# Redesigning a minibinder against ferrous iron transport protein A

The target is ferrous iron transport protein A from Chloroflexota.

Target sequence: MSEVEVTDSFPLMFAEKGEVVWLTEIRSGDKLRRRLNELGLYVGMEVRVVQGSNSGPMILAVKNDTRLAVGRGMAQKIMVKRSKGAE

Starting binder: QSLLEELGFSSPKGKKKLEKILAKIFVKPLRVEKKLEEKGLEEYFSSESTQNFYVEELRKRGYSEEQVEAIMDYFNGNDVIISQKEAERYLQ

Predicted starting complex, target first:
């Protein structure tokens, strides 16, 4: 990964445990995007990575008190940027 | 033929059944993680603990270790998402 933060949007798959990220894009068709929106994942929101992808499905914490388990294939389709800091 | 085909999970109906099973299995690890975060203890949540939950739940349903691996490979290779909120609705 490059050190150029201002230009980097990267797949959620590569976010590390404990990292807080902002969703910038969902690279999917409308049906899957609507499904994700129904589950509380939408562009412009902040999520925290509870469990990274290196040991199985990722687990995300979202602001509506919901946790999500996502497979690595899905995590490749969700683009994110690193947040300045966790709240 | 693949283990998922032998288990009947390759058809559209079978995939829905598999996703329901996955939802039931993942709700507990997701609940545990949420409770730990509420207490300021999220650093104690581990992937080993998560794997223990879903392996145990699948084995209770009669799946072999080989079949558990195939089921988890399906989850990782496909567009599957388990929401704690949605999974809890399926269990009522």
């Amino acid at each position: 990964m490059s050190e150029v933060e201002v230009t980097d949007s990267f797949p959620l798959m590569f976010a590390e445990k404990g990292e807080v990220v902002w969703l910038t894009e969902i690279r999917s068709g409308d049906k899957l995007r609507r499904r994700l929106n129904e589950l509380g994942l939408y562009v412009g929101m902040e999520v925290r990575v509870v469990q990274g992808s290196n040991s199985g499905p990722m687990i995300l914490a979202v602001k509506n008190d919901t946790r999500l388990a996502v497979g690595r294939g899905m995590a490749q389709k969700i683009m994110v940027k690193r947040s300045k800091g966790a709240e | 033929q693949s283990l998922l085909e032998e288990l009947g999970f390759s058809s559209p109906k079978g995939k829905k059944k598999l996703e329901k099973i996955l939802a039931k299995i993942f709700v507990k690890p997701l609940r545990v993680e949420k409770k730990l975060e509420e207490k300021g203890l999220e650093e104690y949540f581990s992937s080993e603990s998560t794997q223990n939950f879903y392996v145990e739940e699948l084995r209770k349903r009669g799946y072999s270790e080989e079949q558990v691996e195939a089921i988890m490979d399906y989850f990782n290779g496909n567009d599957v998402i388990i929401s704690q909120k949605e999974a809890e609705r399926y269990l009522q």

Every structure and outcome here is a computed prediction, and none has been confirmed by experiment.

## Design 1: F45W, D79I and I82M

The F45W, D79I, I82M design is set against its parent, the best design so far (here the starting binder), and its predicted binding is far inferior. In the parent, binder F45 rests against target V50 and I59, D79 forms a salt bridge with target K77, and I82 pairs its backbone with target A69. The variant cannot be placed reliably on the target. Isoleucine has no charge to offer K77, a plausible cost, but any of these loop swaps could be responsible.

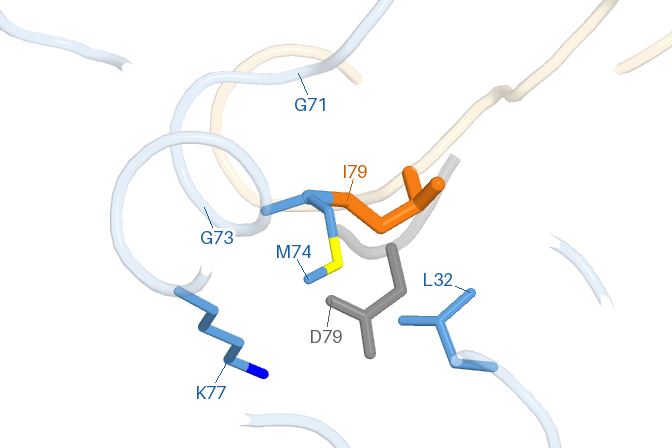
D79I near target L32, M74 and K77, with the old side chain gray, the new one orange and the target's residues blue. Only one of the repeated predictions is pictured each time, with dashes for its possible hydrogen bonds; only those that persist from model to model count as bonds in the text.

## Design 2: E43I, S47T and D79G

So, E43I, S47T and D79G versus the parent: the variant is predicted to bind far more weakly. Binder E43 only grazes target K17, but S47 hydrogen-bonds to target S55, and D79 lies against target L32 and M74 besides pairing with K77. Again no dependable complex emerges. Both designs so far remove D79, which suggests that the aspartate matters, though neither isolates it.

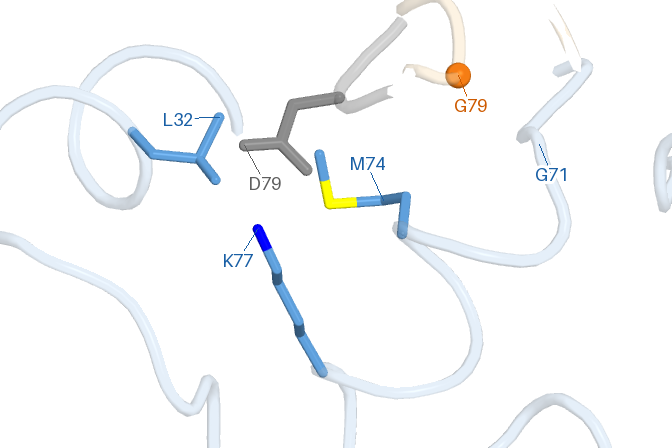
D79G, with the variant laid onto the parent's pose, near target L32, M74 and K77.

## Design 3: F45M, F75N and N78M

With F45M, F75N and N78M, the outcome is a binder expected to be much looser than the parent. The ring of binder F75 covers target P57, A69, V70 and G71, a largely nonpolar patch that a small, polar asparagine would probably cover poorly. That remains an inference, since the variant's placement is uncertain and the other swaps may contribute.

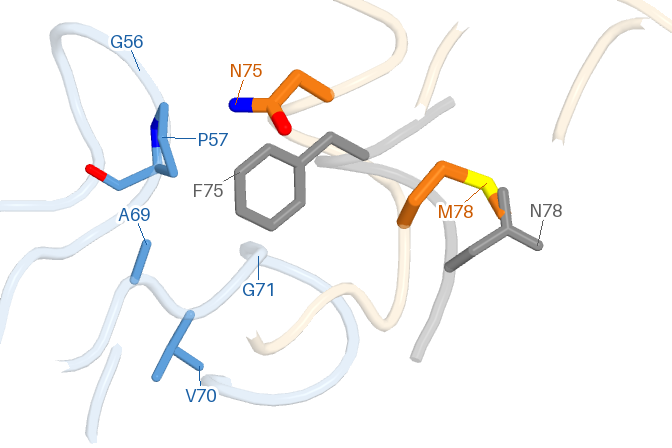
F75N and N78M, with target P57, A69, V70 and G71.

## Design 4: E33M and T50L

Next to be evaluated are E33M and T50L, and the resulting binder is modelled as about as tight as the parent. Binder E33 forms salt bridges with target R48 and R67, whereas M33 lies against hydrophobic target V50 and I59. Binder T50 hydrogen-bonds to target Q51, while L50 only skims the surface. Elsewhere, binder E42 picks up a salt bridge with target R48, and F45 leaves target V50 and I59. Gains and losses may cancel, and the parent stays.

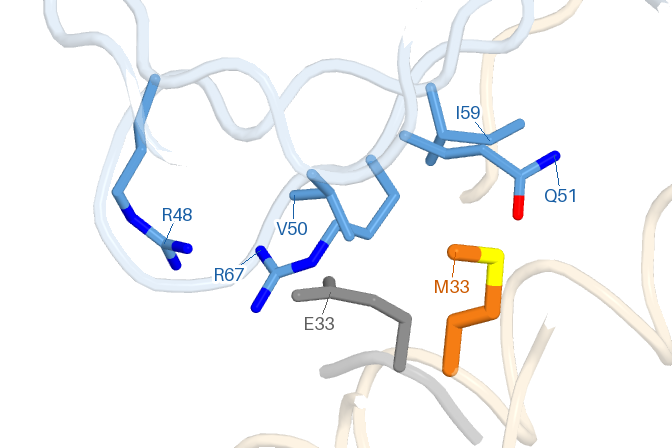
E33M among target R48, V50, I59 and R67.

## Design 5: N78I

The N78I design binds the target far worse, according to the prediction. Binder N78 merely brushes target M74, yet this swap alone leaves no trustworthy binding arrangement. The contacts do not explain the loss. One possibility is that the loop needs a backbone shape that asparagine adopts easily and branched isoleucine resists.

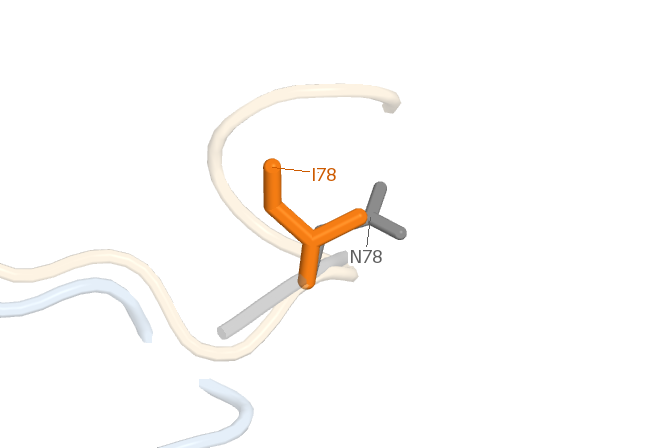
N78I, with no target residue close enough to be drawn.

## Design 6: P29V

Here the binder carries P29V, and it outperforms the parent in predicted binding. Binder P29, in helix 2, has no lasting target contact, while V29 just reaches target I59. The larger change is at binder F26, which leaves target P57 and settles against I59, R67 and L68, as L30 and E33 each lose some packing. Proline disrupts a helix's backbone hydrogen bonding, so removing it may let this helix seat better. P29V is carried forward in the new parent.

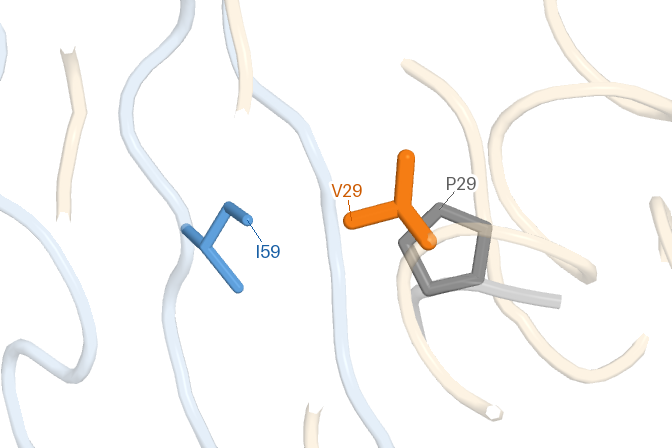
P29V beside target I59.

## Design 7: F26Y and E86S

Set against the new parent, the design with F26Y and E86S shows far inferior computed binding. Binder Y26 keeps most of the phenylalanine's packing and adds hydrogen bonds to the backbone of target L68 and A69. Binder S86, however, loses the glutamate's salt bridge with target R35 and its contact with L39. The cost could lie in that loss, in burying the tyrosine's hydroxyl, or in both. New hydrogen bonds do not guarantee a better design.

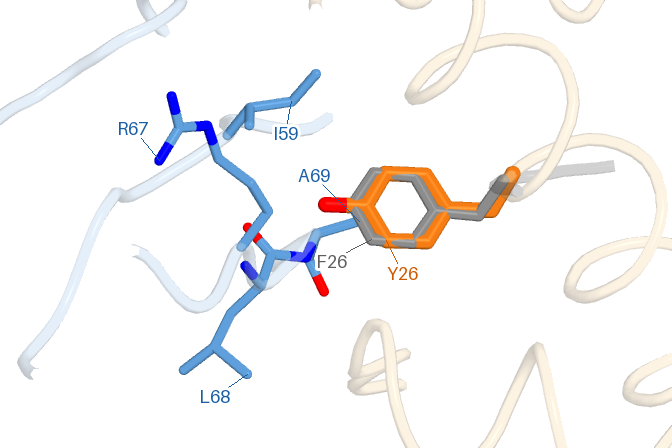
F26Y against target I59, R67, L68 and A69.

## Design 8: F26G and N78M

F26G and N78M versus the parent: the variant's predicted binding is much weaker. Glycine removes the whole ring that binder F26 sets against target I59, R67, L68 and A69, and no reliable complex results. The missing ring is a natural suspect, but the design also replaces binder N78, a position already sensitive on its own.

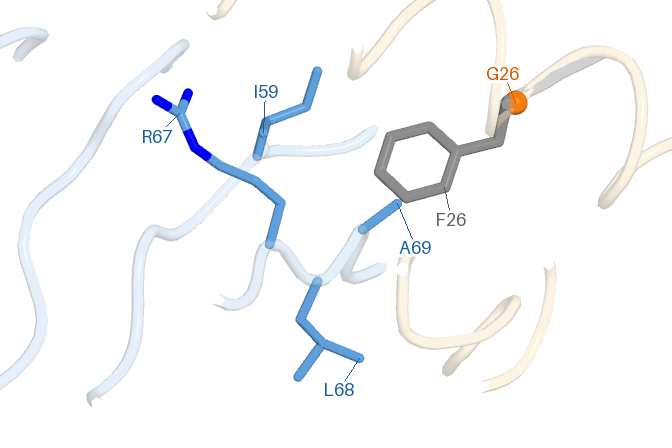
F26G facing target I59, R67, L68 and A69.

## Design 9: I81V and Q84E

For I81V and Q84E, the expected outcome is a binder on par with the parent. The smaller binder V81 keeps target L36, L39 and M74, loses V70, and gains packing and a backbone hydrogen bond with R35. Binder E84 reproduces the glutamine's hydrogen bonds and packing with target R67. Both swaps largely preserve the local interactions, which may be why they are tolerated together. Neither is kept.

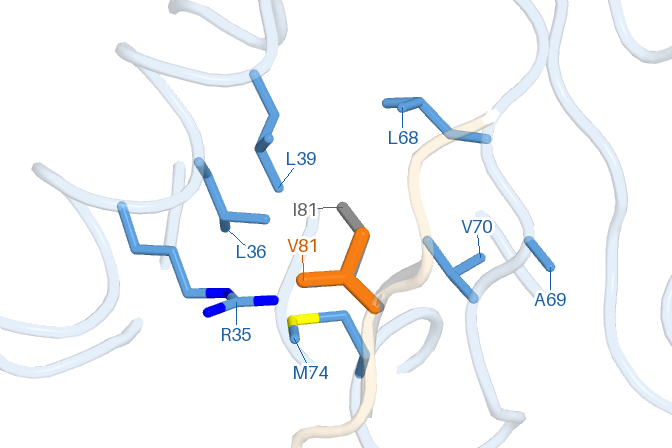
I81V among target R35, L36, L39, V70 and M74.

## Design 10: F26V, L30W and S83A

Under evaluation now are F26V, L30W and S83A, and the result is modelled as a looser binder than the parent. Binder V26 reaches only target A69, while W30, a helical turn away, extends beyond the leucine's contact with target R67 to cover I59, L68 and A69. Binder A83 leans on target L39, which serine only brushed. Covering the same patch from another position may not replace the fit of F26, although the swaps cannot be separated.

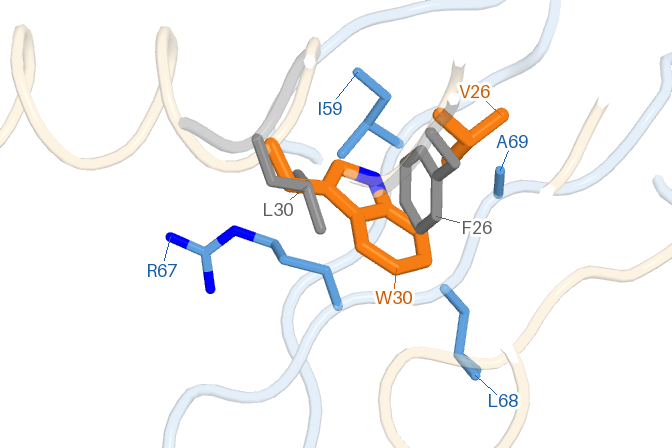
F26V and L30W over target I59, R67, L68 and A69.

## Design 11: Q84N

The Q84N design is predicted to bind about as well as the parent. The shorter amide of binder N84 keeps the hydrogen bonds and packing with target R67, and adds contact with target T66 and a hydrogen bond to the backbone of target D65. Meanwhile, binder E33 loses its salt bridge with R67. The rearrangement brings no clear gain, so Q84 stays.

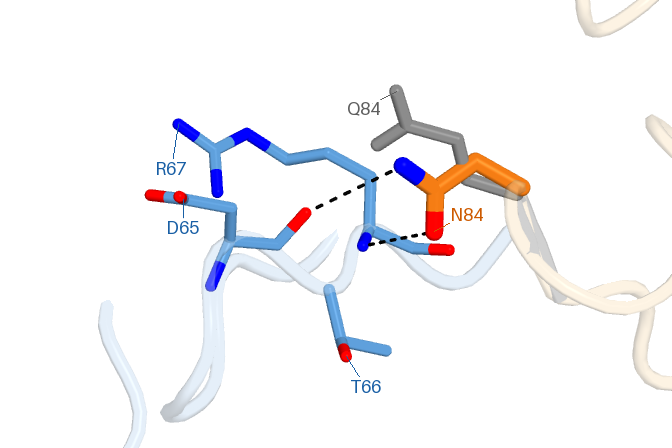
Q84N alongside target D65, T66 and R67.

## Design 12: Q84M

Carrying Q84M, the binder underperforms the parent in computed binding. Binder M84 still pairs backbone to backbone with target R67, but its side chain neither hydrogen-bonds to that residue nor lies against it. Binder S47 also loses a backbone hydrogen bond to target Q51. Glutamine, glutamate and asparagine all retain the side-chain contacts with R67, so position 84 appears to want a polar group.

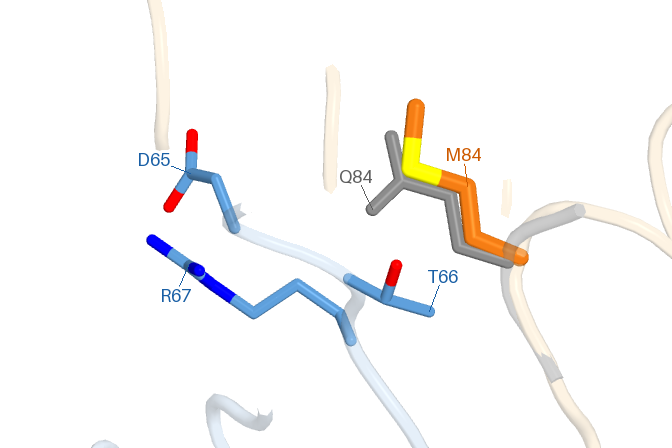
Q84M alongside target D65, T66 and R67.

## Design 13: K85D

When the K85D design is set against the parent, their predicted binding is about the same. Binder K85 rests on target T66, and D85 makes only glancing contact with it. Neither forms a salt bridge with the target, which may explain why reversing the charge matters so little. The parent keeps its lysine.

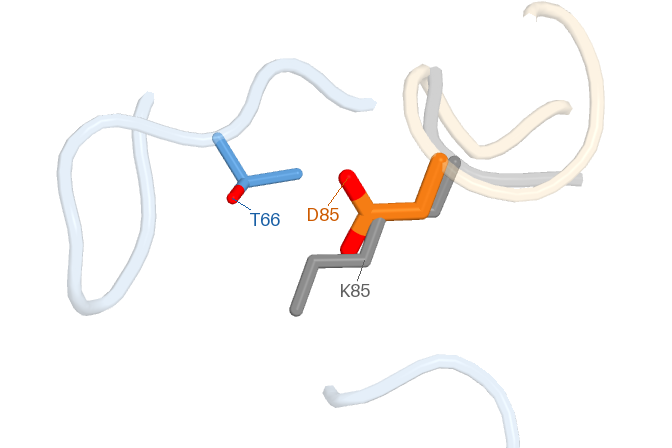
K85D next to target T66.

## Design 14: E43D

So, E43D versus the parent: the two are expected to bind about equally. Both acids at this binder loop position only graze target K17, so shortening the side chain probably gives up little. Contacts gained elsewhere, including a salt bridge from binder E37 to target R67, bring no clear benefit, and the swap is not kept.

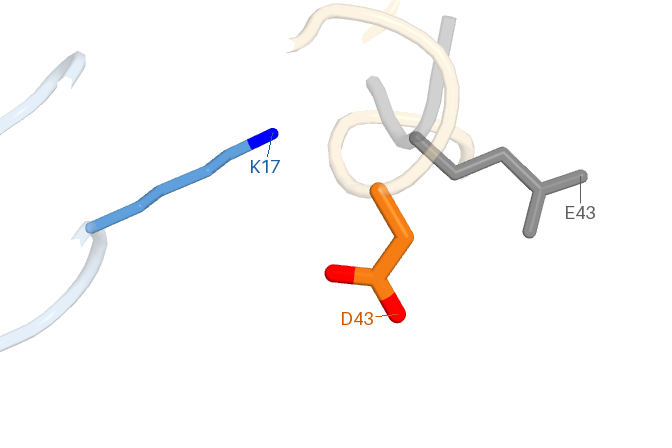
E43D near target K17.

## Design 15: A23G, V29L and E33M

With A23G, V29L and E33M, the outcome is a binder predicted to be tighter than the parent. Binder position 23 makes no lasting target contact before or after, and L29, like valine, just reaches target I59. Binder M33 trades the salt bridge with target R67 for nonpolar contact with I59, while F45 again withdraws from target V50 and I59. Farther away, binder M72, F75 and D79 gain contact with target P57, G71 and M74, respectively.

Methionine suits a hydrophobic neighbor like I59, but E33M gave no gain alongside T50L, so it cannot take the credit alone. All three swaps pass into the new parent.

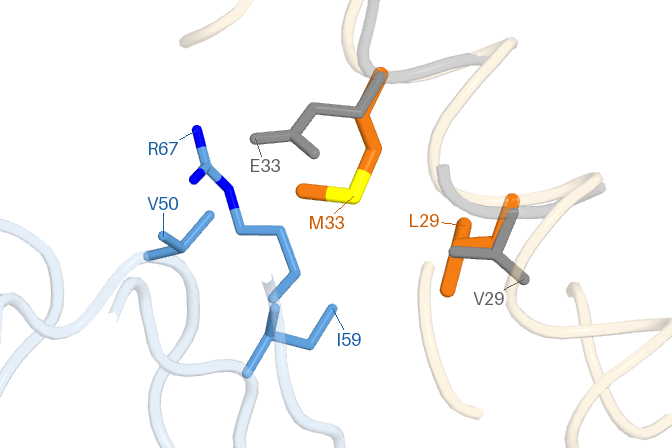
E33M and V29L near target V50, I59 and R67.

## Design 16: F45Y and N76L

The swaps under evaluation are F45Y and N76L, and the resulting binder is modelled as tighter than the parent. Binder Y45 makes the same backbone hydrogen bonds to target K17 and Q51 as phenylalanine. Binder L76 keeps the backbone pairing with target R72 and G73, while its packing shifts from G56 and R72 to G56, P57 and G71. Binder S47 gains hydrogen bonds to the backbone of target G52, N54 and G56, though binder M72 and F75 lose some packing.

Leucine plausibly fits this proline and glycine surface better than asparagine does, but neither swap is tested alone. Both are carried forward.

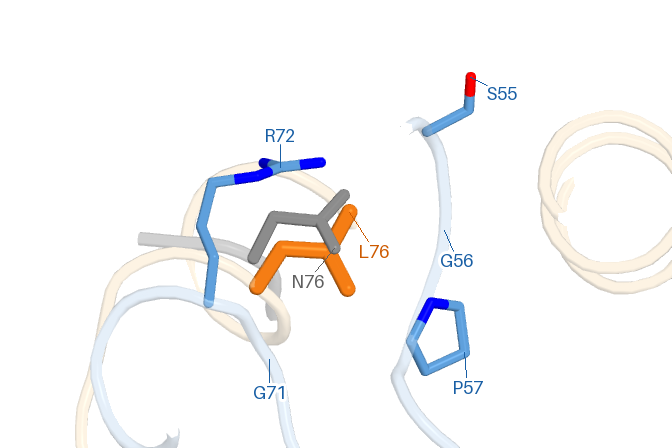
N76L among target G56, P57, G71 and R72.

## What this target wants from a binder

Design 16 is the best overall, with a confidently modelled interface and far better predicted binding than the start. It carries A23G, P29L (by way of valine), E33M, F45Y and N76L.

Final binder: QSLLEELGFSSPKGKKKLEKILGKIFVKLLRVMKKLEEKGLEEYYSSESTQNFYVEELRKRGYSEEQVEAIMDYFLGNDVIISQKEAERYLQ

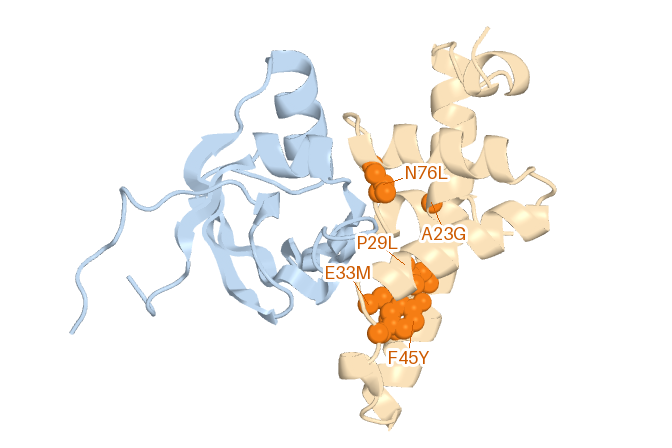
The whole final complex, with the target pale blue, the binder pale orange and the side chains that differ from the start as orange spheres.

The predictions favor hydrophobic side chains over the target's nonpolar patches. Binder F26 and M33 cover the region around target I59. Binder Y54, F75 and L76 surround target P57, and I81 sits among target L36, L39, V70 and M74, where valine also seems acceptable. At binder position 29, they favor an aliphatic residue over proline.

Around these patches, the favored designs keep polar partners: acidic D79 and E86 for target K77 and R35, S47 for the backbone of the target's G52 to G56 loop, and a hydrogen-bonding side chain at 84 for target R67. The backbones of binder residues 76, 82 and 84 also pair with the target's own. Binder positions 43 and 85 tolerate aspartate.

The predictions argue directly against isoleucine at binder position 78, despite its slight target contact, and methionine at 84. They also discourage replacing binder F26, F75, D79 or E86, although that evidence comes only from designs with several swaps.